Q: A tyrosine sits among the cysteines of a loop on our target, a metal-binding protein. How does the starting design, an 87-residue minibinder, meet that site?

Target: MSDEELSSMAKQKSGVKDARIISPSDVETAPWVRLKCQFGCDGYGQCMVCPPFTPTPDQMQKVLDAYGRGILIHFDSEADVKAIVADLEREIFLRGAWKAFGLGAGPCYFCKKCPVEKGQCQHAERARPAMEACGIDVFSTVKKAGFPLEVVQIRRQCPNYYGLVLVD

Starting binder: GMSLYELMKYFRSLNESEDPEERELFRKYMREFRKAERSDASQDERHELMDEIVRRFKKEFGLPDTDEDELWRAMFLFVPRHYFPHF

Here is the predicted structure of the unmutated complex.
């Protein structure tokens, strides 16, 4: 699939404001990103798509190094981010991208209480971790990818969400 | 019933309502939901508290055809997105 086909596919989803093809080498990981989840987030250890069950920043960097293209997606504040990245992953996979993988934003909502004691996600085909849960510094990544500074600065007044679909 | 995206847009319209009584009633439910979610209760007890709030909201705002699970998801996502900009 061409870069134009990938970005167009993402832009057609309800609540997508923009989508850009990036090199995964432009995705920033950092060791401090997951500290918020460990000390200030109720999802830590309570959700299979949250730390400590998600990749560490170092593990995520190794994952990113195995890809050549990603779709960085800018969502409005009402978008169903997790569903859209899962849908895009599946659509791209069906077109031959056998290692496509979506990363979303915010908490998982597939189960009201995640049965972490079972040791595996009960919705693994659809549930996807947030970029931050995998150690990605979203602000730095979005800035480096060339999204307007006004969009990033507006976060405090009108929250914006981002997703990343690793393609191939 | 309404999709999650449609519910989120509807919630935004209630949060921005020109009718201060409607706006404040909506915000009261959002605060109650967050309080239940962040309570010191067990996960099961928190789930029960949130479900009660969803049922009251559904009745109060006249949404008989809307799935309670979708309402729960809309509340669960709306509060952090609109009141707590850190992800």
């Amino acid at each position: 699939m061409s870069d134009e086909e990938l970005s167009s596919m993402a832009k057609q989803k309800s609540g997508v404001k923009d989508a850009r093809i990036i090199s995964p080498s432009d995705v920033e990981t950092a060791p401090w990103v997951r500290l918020k989840c460990q000390f200030g987030c109720d999802g830590y250890g309570q959700c299979m798509v949250c730390p400590p069950f998600t990749p560490t920043p170092d593990q995520m960097q190794k994952v990113l190094d195995a890809y050549g293209r990603g779709i960085l997606i800018h969502f409005d504040s009402e978008a169903d981010v997790k569903a859209i990245v899962a849908d895009l992953e599946r659509e791209i996979f069906l077109r031959g991208a056998w290692k496509a993988f979506g990363l979303g934003a915010g908490p998982c909502y597939f189960c009201k209480k995640c049965p972490v004691e079972k040791g595996q996600c009960q919705h693994a085909e659809r549930a996807r971790p947030a970029m931050e849960a995998c150690g990605i510094d979203v602000f730095s990544t979005v800035k480096k990818a060339g999204f307007p500074l006004e969009v990033v600065q507006i976060r405090r007044q009108c929250p914006n969400y981002y997703g990343l679909v690793l393609v191939d | 019933g309404m999709s999650l995206y449609e519910l989120m847009k509807y919630f935004r319209s209630l949060n921005e309502s020109e009718d201060p009584e409607e706006r404040e009633l909506f915000r009261k439910y959002m605060r109650e939901f967050r309080k239940a979610e962040r309570s010191d209760a067990s996960q099961d007890e928190r789930h029960e508290l949130m479900d009660e709030i969803v049922r009251r909201f559904k009745k109060e705002f006249g949404l008989p055809d809307t799935d309670e699970d979708e309402l729960w998801r809309a509340m669960f996502l709306f509060v952090p997105r609109h009141y707590f900009p850190h992800f």

A: Every structure and binding outcome here is a computational prediction, not a measurement. Binder helix 4 lies against that tyrosine, target Y109, and nearby P107. Helix 1 covers the target loop around E78, while helices 3 and 4 bring acidic side chains to target K112 and K113. Each mutant is compared with the parent sequence, the best design so far.

Q: What do Q43L and R81N do? Binder Q43 rests on target K113, while R81 touches target Y161 and hydrogen-bonds to the backbone of S77 and A79.

A: Predicted affinity falls. L43 still touches target K113, but N81 has no stable partner and the binder shifts. Asparagine is probably too short to replace arginine's hydrogen bonds, though neither mutation is tested alone.

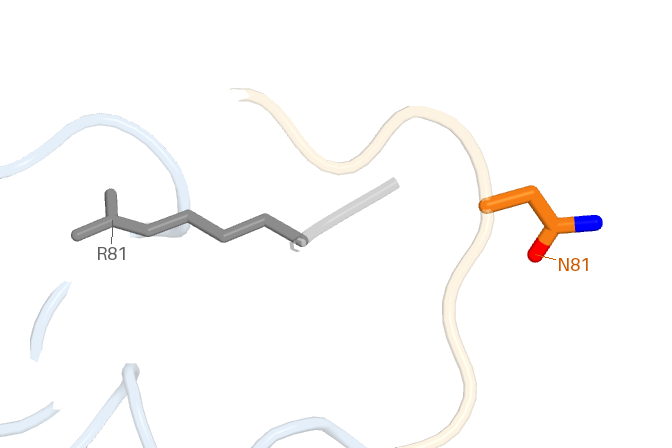
Binder R81N, with the old side chain gray and the new one orange; target residues, blue in close-ups, are too distant to appear here. These views use one predicted model apiece and draw its polar contacts as dashes; only those that persist from model to model count as bonds in the text.

Q: And M8L with R73Q? Binder M8 touches target E78, and R73 lies against target Y109, hydrogen-bonding to its backbone.

A: This mutant is a far poorer predicted binder. It has no reliable placement on the target, so contacts cannot show which mutation is responsible.

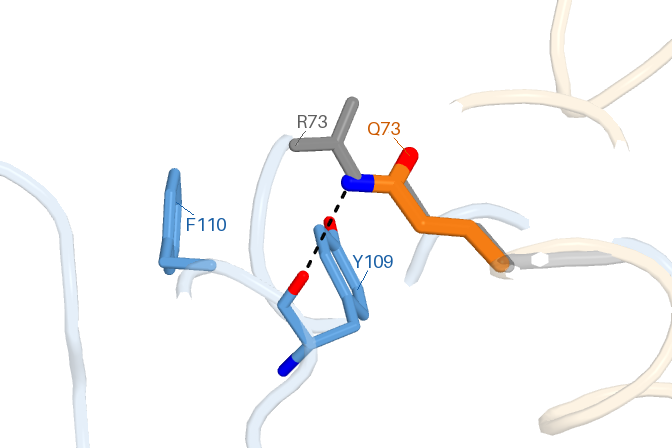
Binder R73Q with target Y109 and F110.

Q: Binder R12 forms a salt bridge with target E78. What about R12G, with Q43N beside target K113?

A: Computed binding goes down sharply, and the docking becomes uncertain. Glycine removes the charge and tends to loosen helices, a plausible cause, although Q43N may contribute.

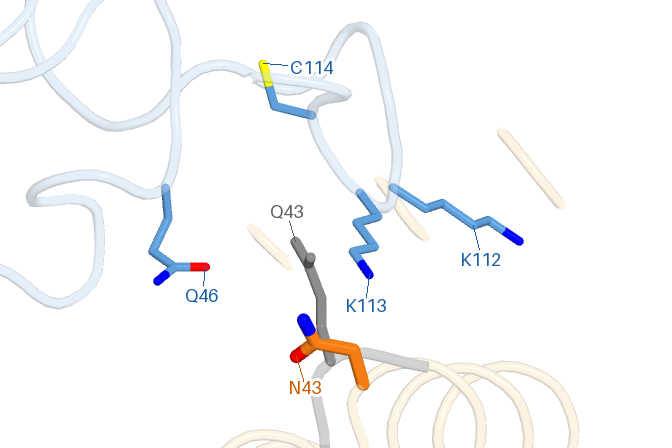
Binder Q43N with target Q46, K112, K113 and C114.

Q: What about F84E, at a binder loop position with no lasting target contact?

A: Predicted affinity is essentially unchanged, so the parent sequence stays. E84 also finds no partner, which may explain the indifference. Elsewhere, binder R12 gains a hydrogen bond to target S77.

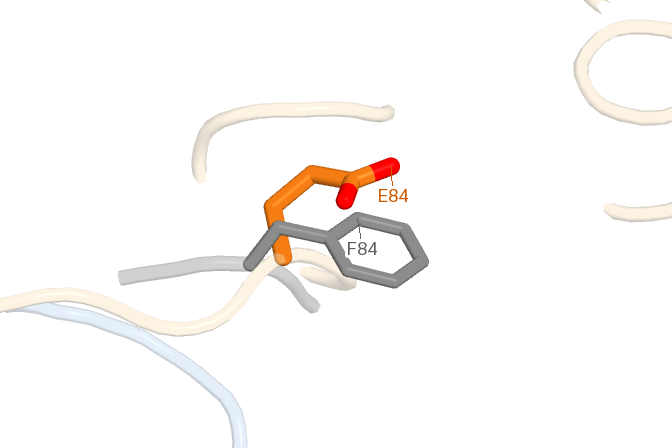
Binder F84E, with no target residue near enough to draw.

Q: Suppose Y5R, Q43K and L77F come together. Binder Y5 nestles against target S14, G15, E78 and A79 and hydrogen-bonds to D76. Q43 meets target K113, and L77 meets target P107 and Y109.

A: The combination is predicted to weaken binding greatly, with no dependable complex. Losing the tyrosine's fit could matter, as could putting a lysine beside target K113.

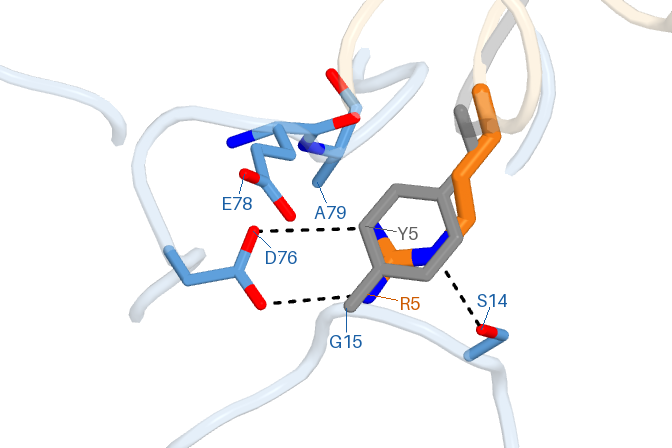
Binder Y5R with target S14, G15, D76, E78 and A79.

Q: How about R12P, W72Y and R73N, where the old residues touch target E78, K112 and Y109, respectively?

A: Predicted affinity decreases steeply, and the binder's position is unresolved. Proline cannot form the salt bridge and may distort helix 1, but the helix 4 mutations could also be costly.

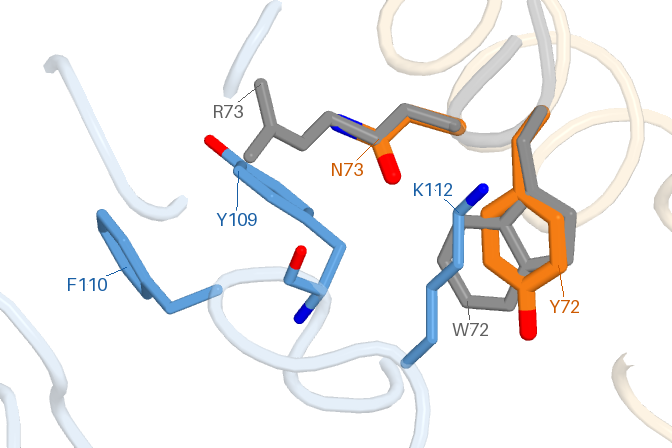
Binder R73N and W72Y, overlaid on the parent's pose, with target Y109, F110 and K112.

Q: What if Y5V replaces the ring beside target S14 and G15, while D44Y replaces the salt bridge partner of target K113?

A: The result is a much poorer predicted binder with no trustworthy bound arrangement. Valine lacks tyrosine's reach and hydroxyl, and D44Y removes a complementary charge. Either might explain it.

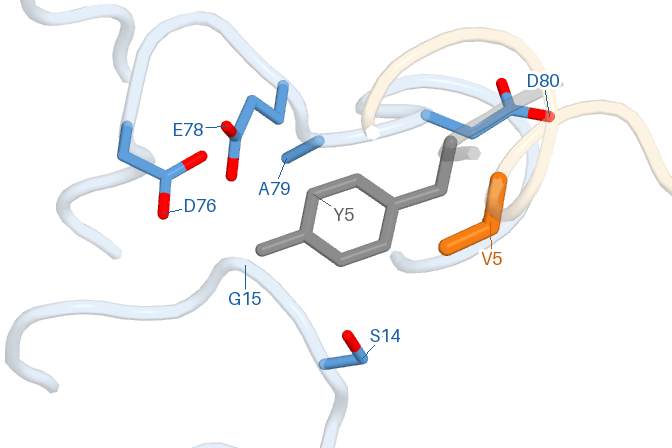
Binder Y5V with target S14, G15, D76, E78, A79 and D80.

Q: Binder P80 only grazes target Y161, and H82 brushes target S77 and E78. What happens with P80H and H82N?

A: Predicted affinity rises, and this becomes the parent sequence. H80 settles against target P107, while N82 skims target Q157. Binder Y5 adds packing against target D76, though L77 leaves target P107 and P85 leaves target R156. The new ring contact may help, as may removing a proline from helix 4, but neither mutation can be credited alone.

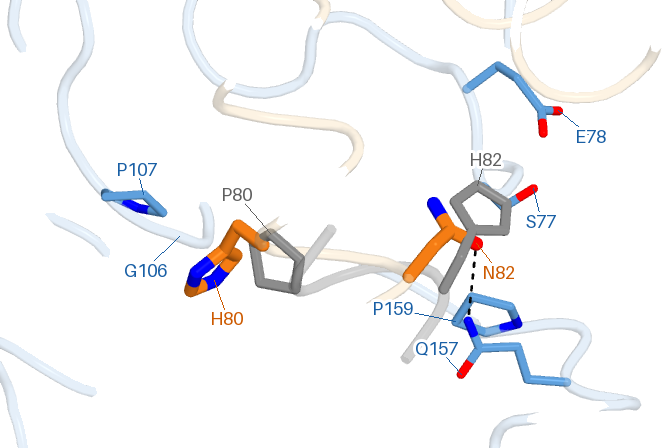
Binder H82N and P80H with target S77, E78, G106, P107, Q157 and P159.

Q: What of D44N, R73Q and F76H? Binder D44 pairs with target K113, R73 touches target Y109, and F76 covers target P107.

A: Computed binding goes down a long way. N44 hydrogen-bonds to target K113, and Q73 and H76 to the target backbone at Y109 and C108, respectively. However, the binder shifts and its L77 loses target Y109. These hydrogen bonds may be poor compensation for a salt bridge and a nonpolar ring.

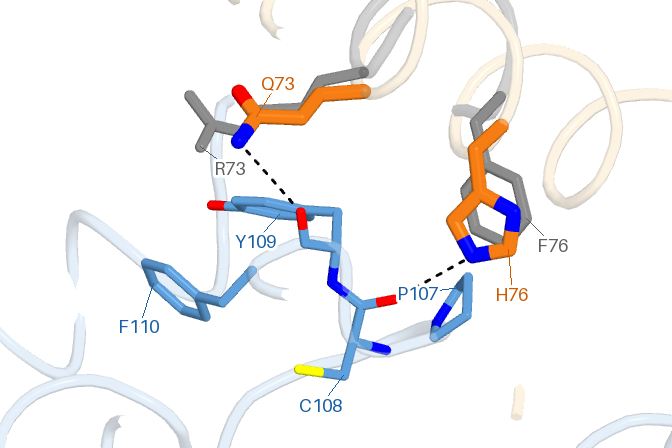
Binder F76H and R73Q with target P107, C108, Y109 and F110.

Q: And D69S with F76L, changing a salt bridge partner of target K112 and the ring on target P107?

A: They are predicted to weaken binding. L76 still reaches target P107, but S69 has no steady partner. The lost charge pair is a likely cause, although the smaller leucine may share the blame.

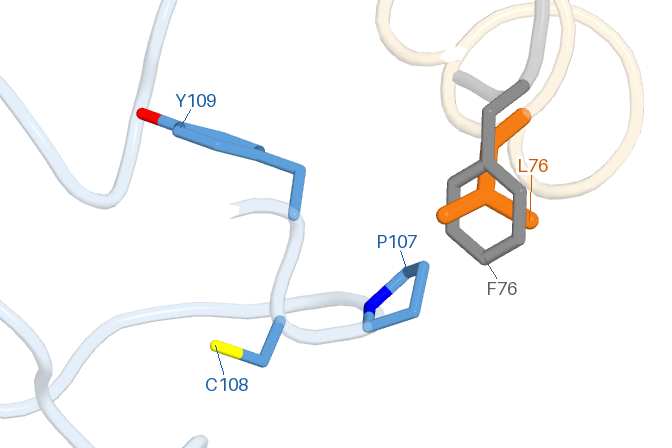
Binder F76L with target P107, C108 and Y109.

Q: What do R12K and R73K do? In this parent, binder R12 bonds to target S77 and E78, and R73 leans on target Y109.

A: Predicted affinity holds about level, and the parent sequence is kept. K12 retains the salt bridge to target E78 without the S77 hydrogen bond, and K73 still lies on target Y109. A long, positive side chain seems sufficient at both positions.

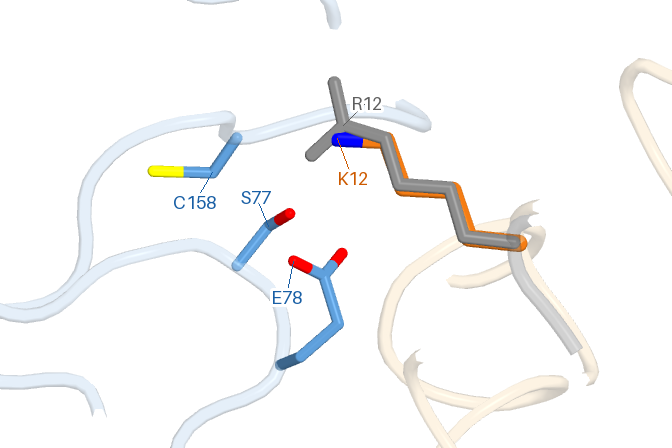
Binder R12K with target S77, E78 and C158.

Q: How about L7I, Q43A and V54A? Of these binder residues, only Q43 consistently touches the target, at K113.

A: Computed binding hardly moves, and none is carried forward. A43 still meets target K113, while I7 and A54 stay out of the interface. Glutamine's amide appears dispensable here.

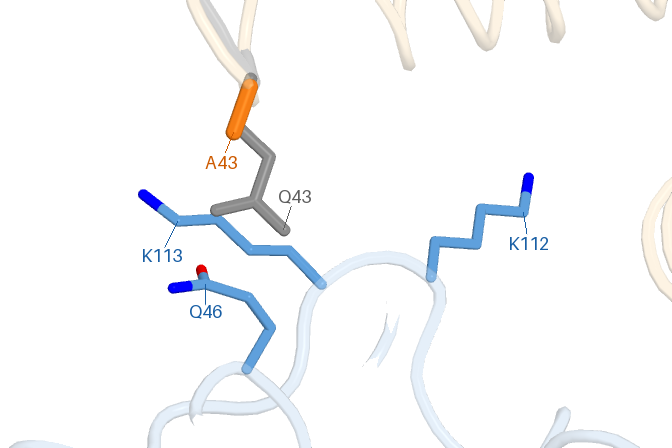
Binder Q43A with target Q46, K112 and K113.

Q: Consider M8Y, R12H and F84W. Binder M8 touches target E78, R12 bonds to target S77 and E78, and F84 has no regular partner.

A: Predicted affinity falls sharply, and no convincing complex emerges. Histidine, shorter and mostly neutral, probably replaces arginine poorly, though the bulkier residues at 8 and 84 could also interfere.

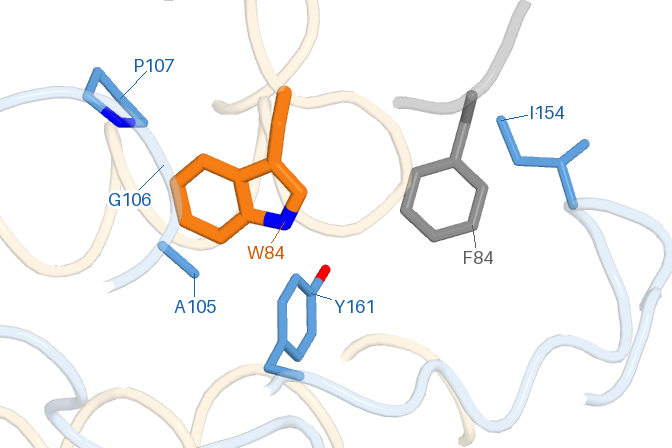
Binder F84W, overlaid on the parent's pose, with target A105, G106, P107, I154 and Y161.

Q: Binder H47 lies against target K112 and hydrogen-bonds to its backbone. What does H47V do?

A: It makes a better predicted binder and joins the parent sequence. V47 gives up the hydrogen bond but stays against target K112, and binder D51 now packs against that lysine too. Valine may suit the hydrocarbon stem of lysine while leaving room for the aspartate.

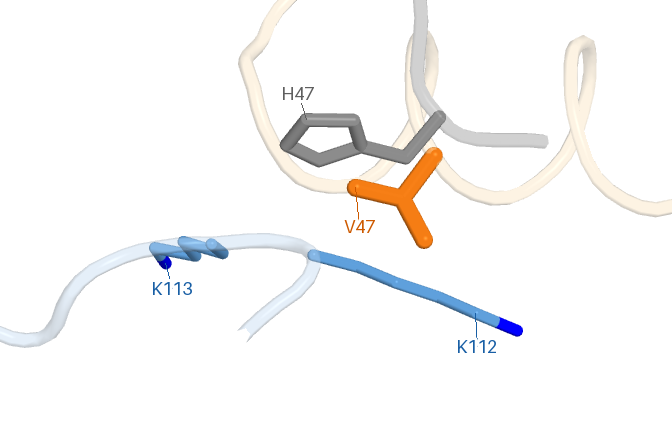
Binder H47V with target K112 and K113.

Q: What about E37K, F84E and P85R, all at binder positions without a persistent target contact?

A: Predicted affinity increases, and all three enter the parent sequence. K37 has no steady target partner, E84 sits near the like-charged target D42, and R85 only brushes target R156. These contacts do not explain the gain, and F84E alone made little difference earlier.

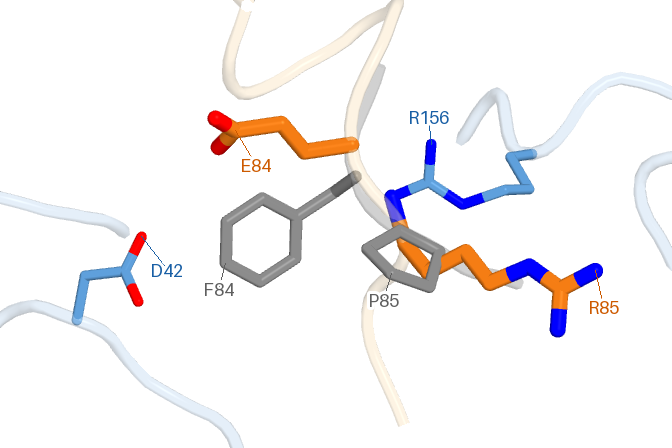
Binder F84E and P85R with target D42 and R156.

Q: And Y5F with R12S? Binder Y5 hydrogen-bonds to target D76, and R12 pairs with target E78.

A: Computed binding goes down, so neither is kept. F5 preserves most of the ring's packing but loses target D76, while S12 offers target E78 a hydrogen bond in place of the salt bridge. The hydroxyl, the charge or both probably matter.

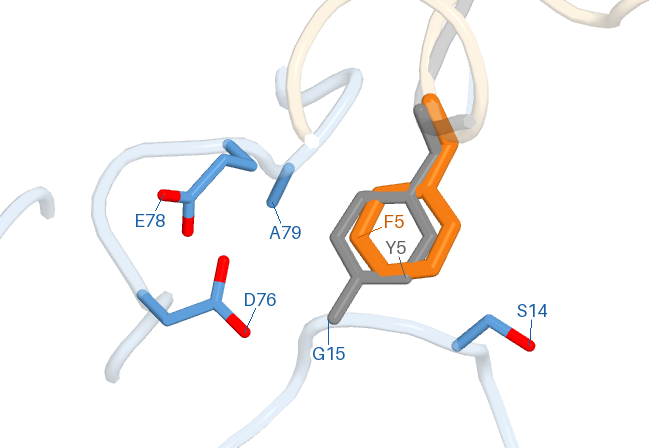
Binder Y5F with target S14, G15, D76, E78 and A79.

Q: Which design comes out best overall?

A: The one carrying E37K, H47V, P80H, H82N, F84E and P85R. It is a far better predicted binder than the start, with a confidently modelled interface.

Final binder: GMSLYELMKYFRSLNESEDPEERELFRKYMREFRKAKRSDASQDERVELMDEIVRRFKKEFGLPDTDEDELWRAMFLFVHRNYERHF

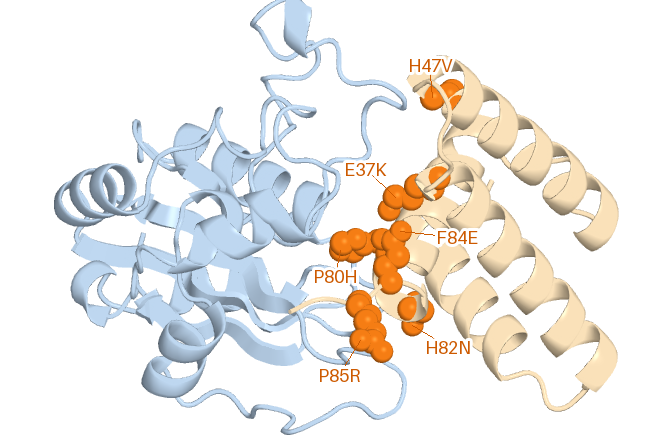
The final complex, with the target pale blue, the binder pale orange and side chains that differ from the start as orange spheres.

Q: So what does this target want from a binder?

A: On helix 1, the predictions favor tyrosine at 5, with its ring against target S14, G15, E78 and A79 and its hydrogen bond to D76. They also favor arginine or lysine at 12, facing target E78. Around target K112 and K113, the best design keeps binder acids at 44, 51 and 69, with W72 and a compact, nonpolar V47 against K112. H47V is the only gain traced to a single mutation.

Along helix 4, the favored pattern is a long, positive residue at 73 on target Y109, rings at 76 and 80 on target P107, and an arginine at 81 reaching the target backbone at S77 and A79. Binder position 43 accepts alanine.

The predictions argue against trading salt bridges for neutral side chains, replacing Y5, shortening R81, or putting glycine or proline at 12. Those warnings come from combined mutations, so each position's share remains uncertain.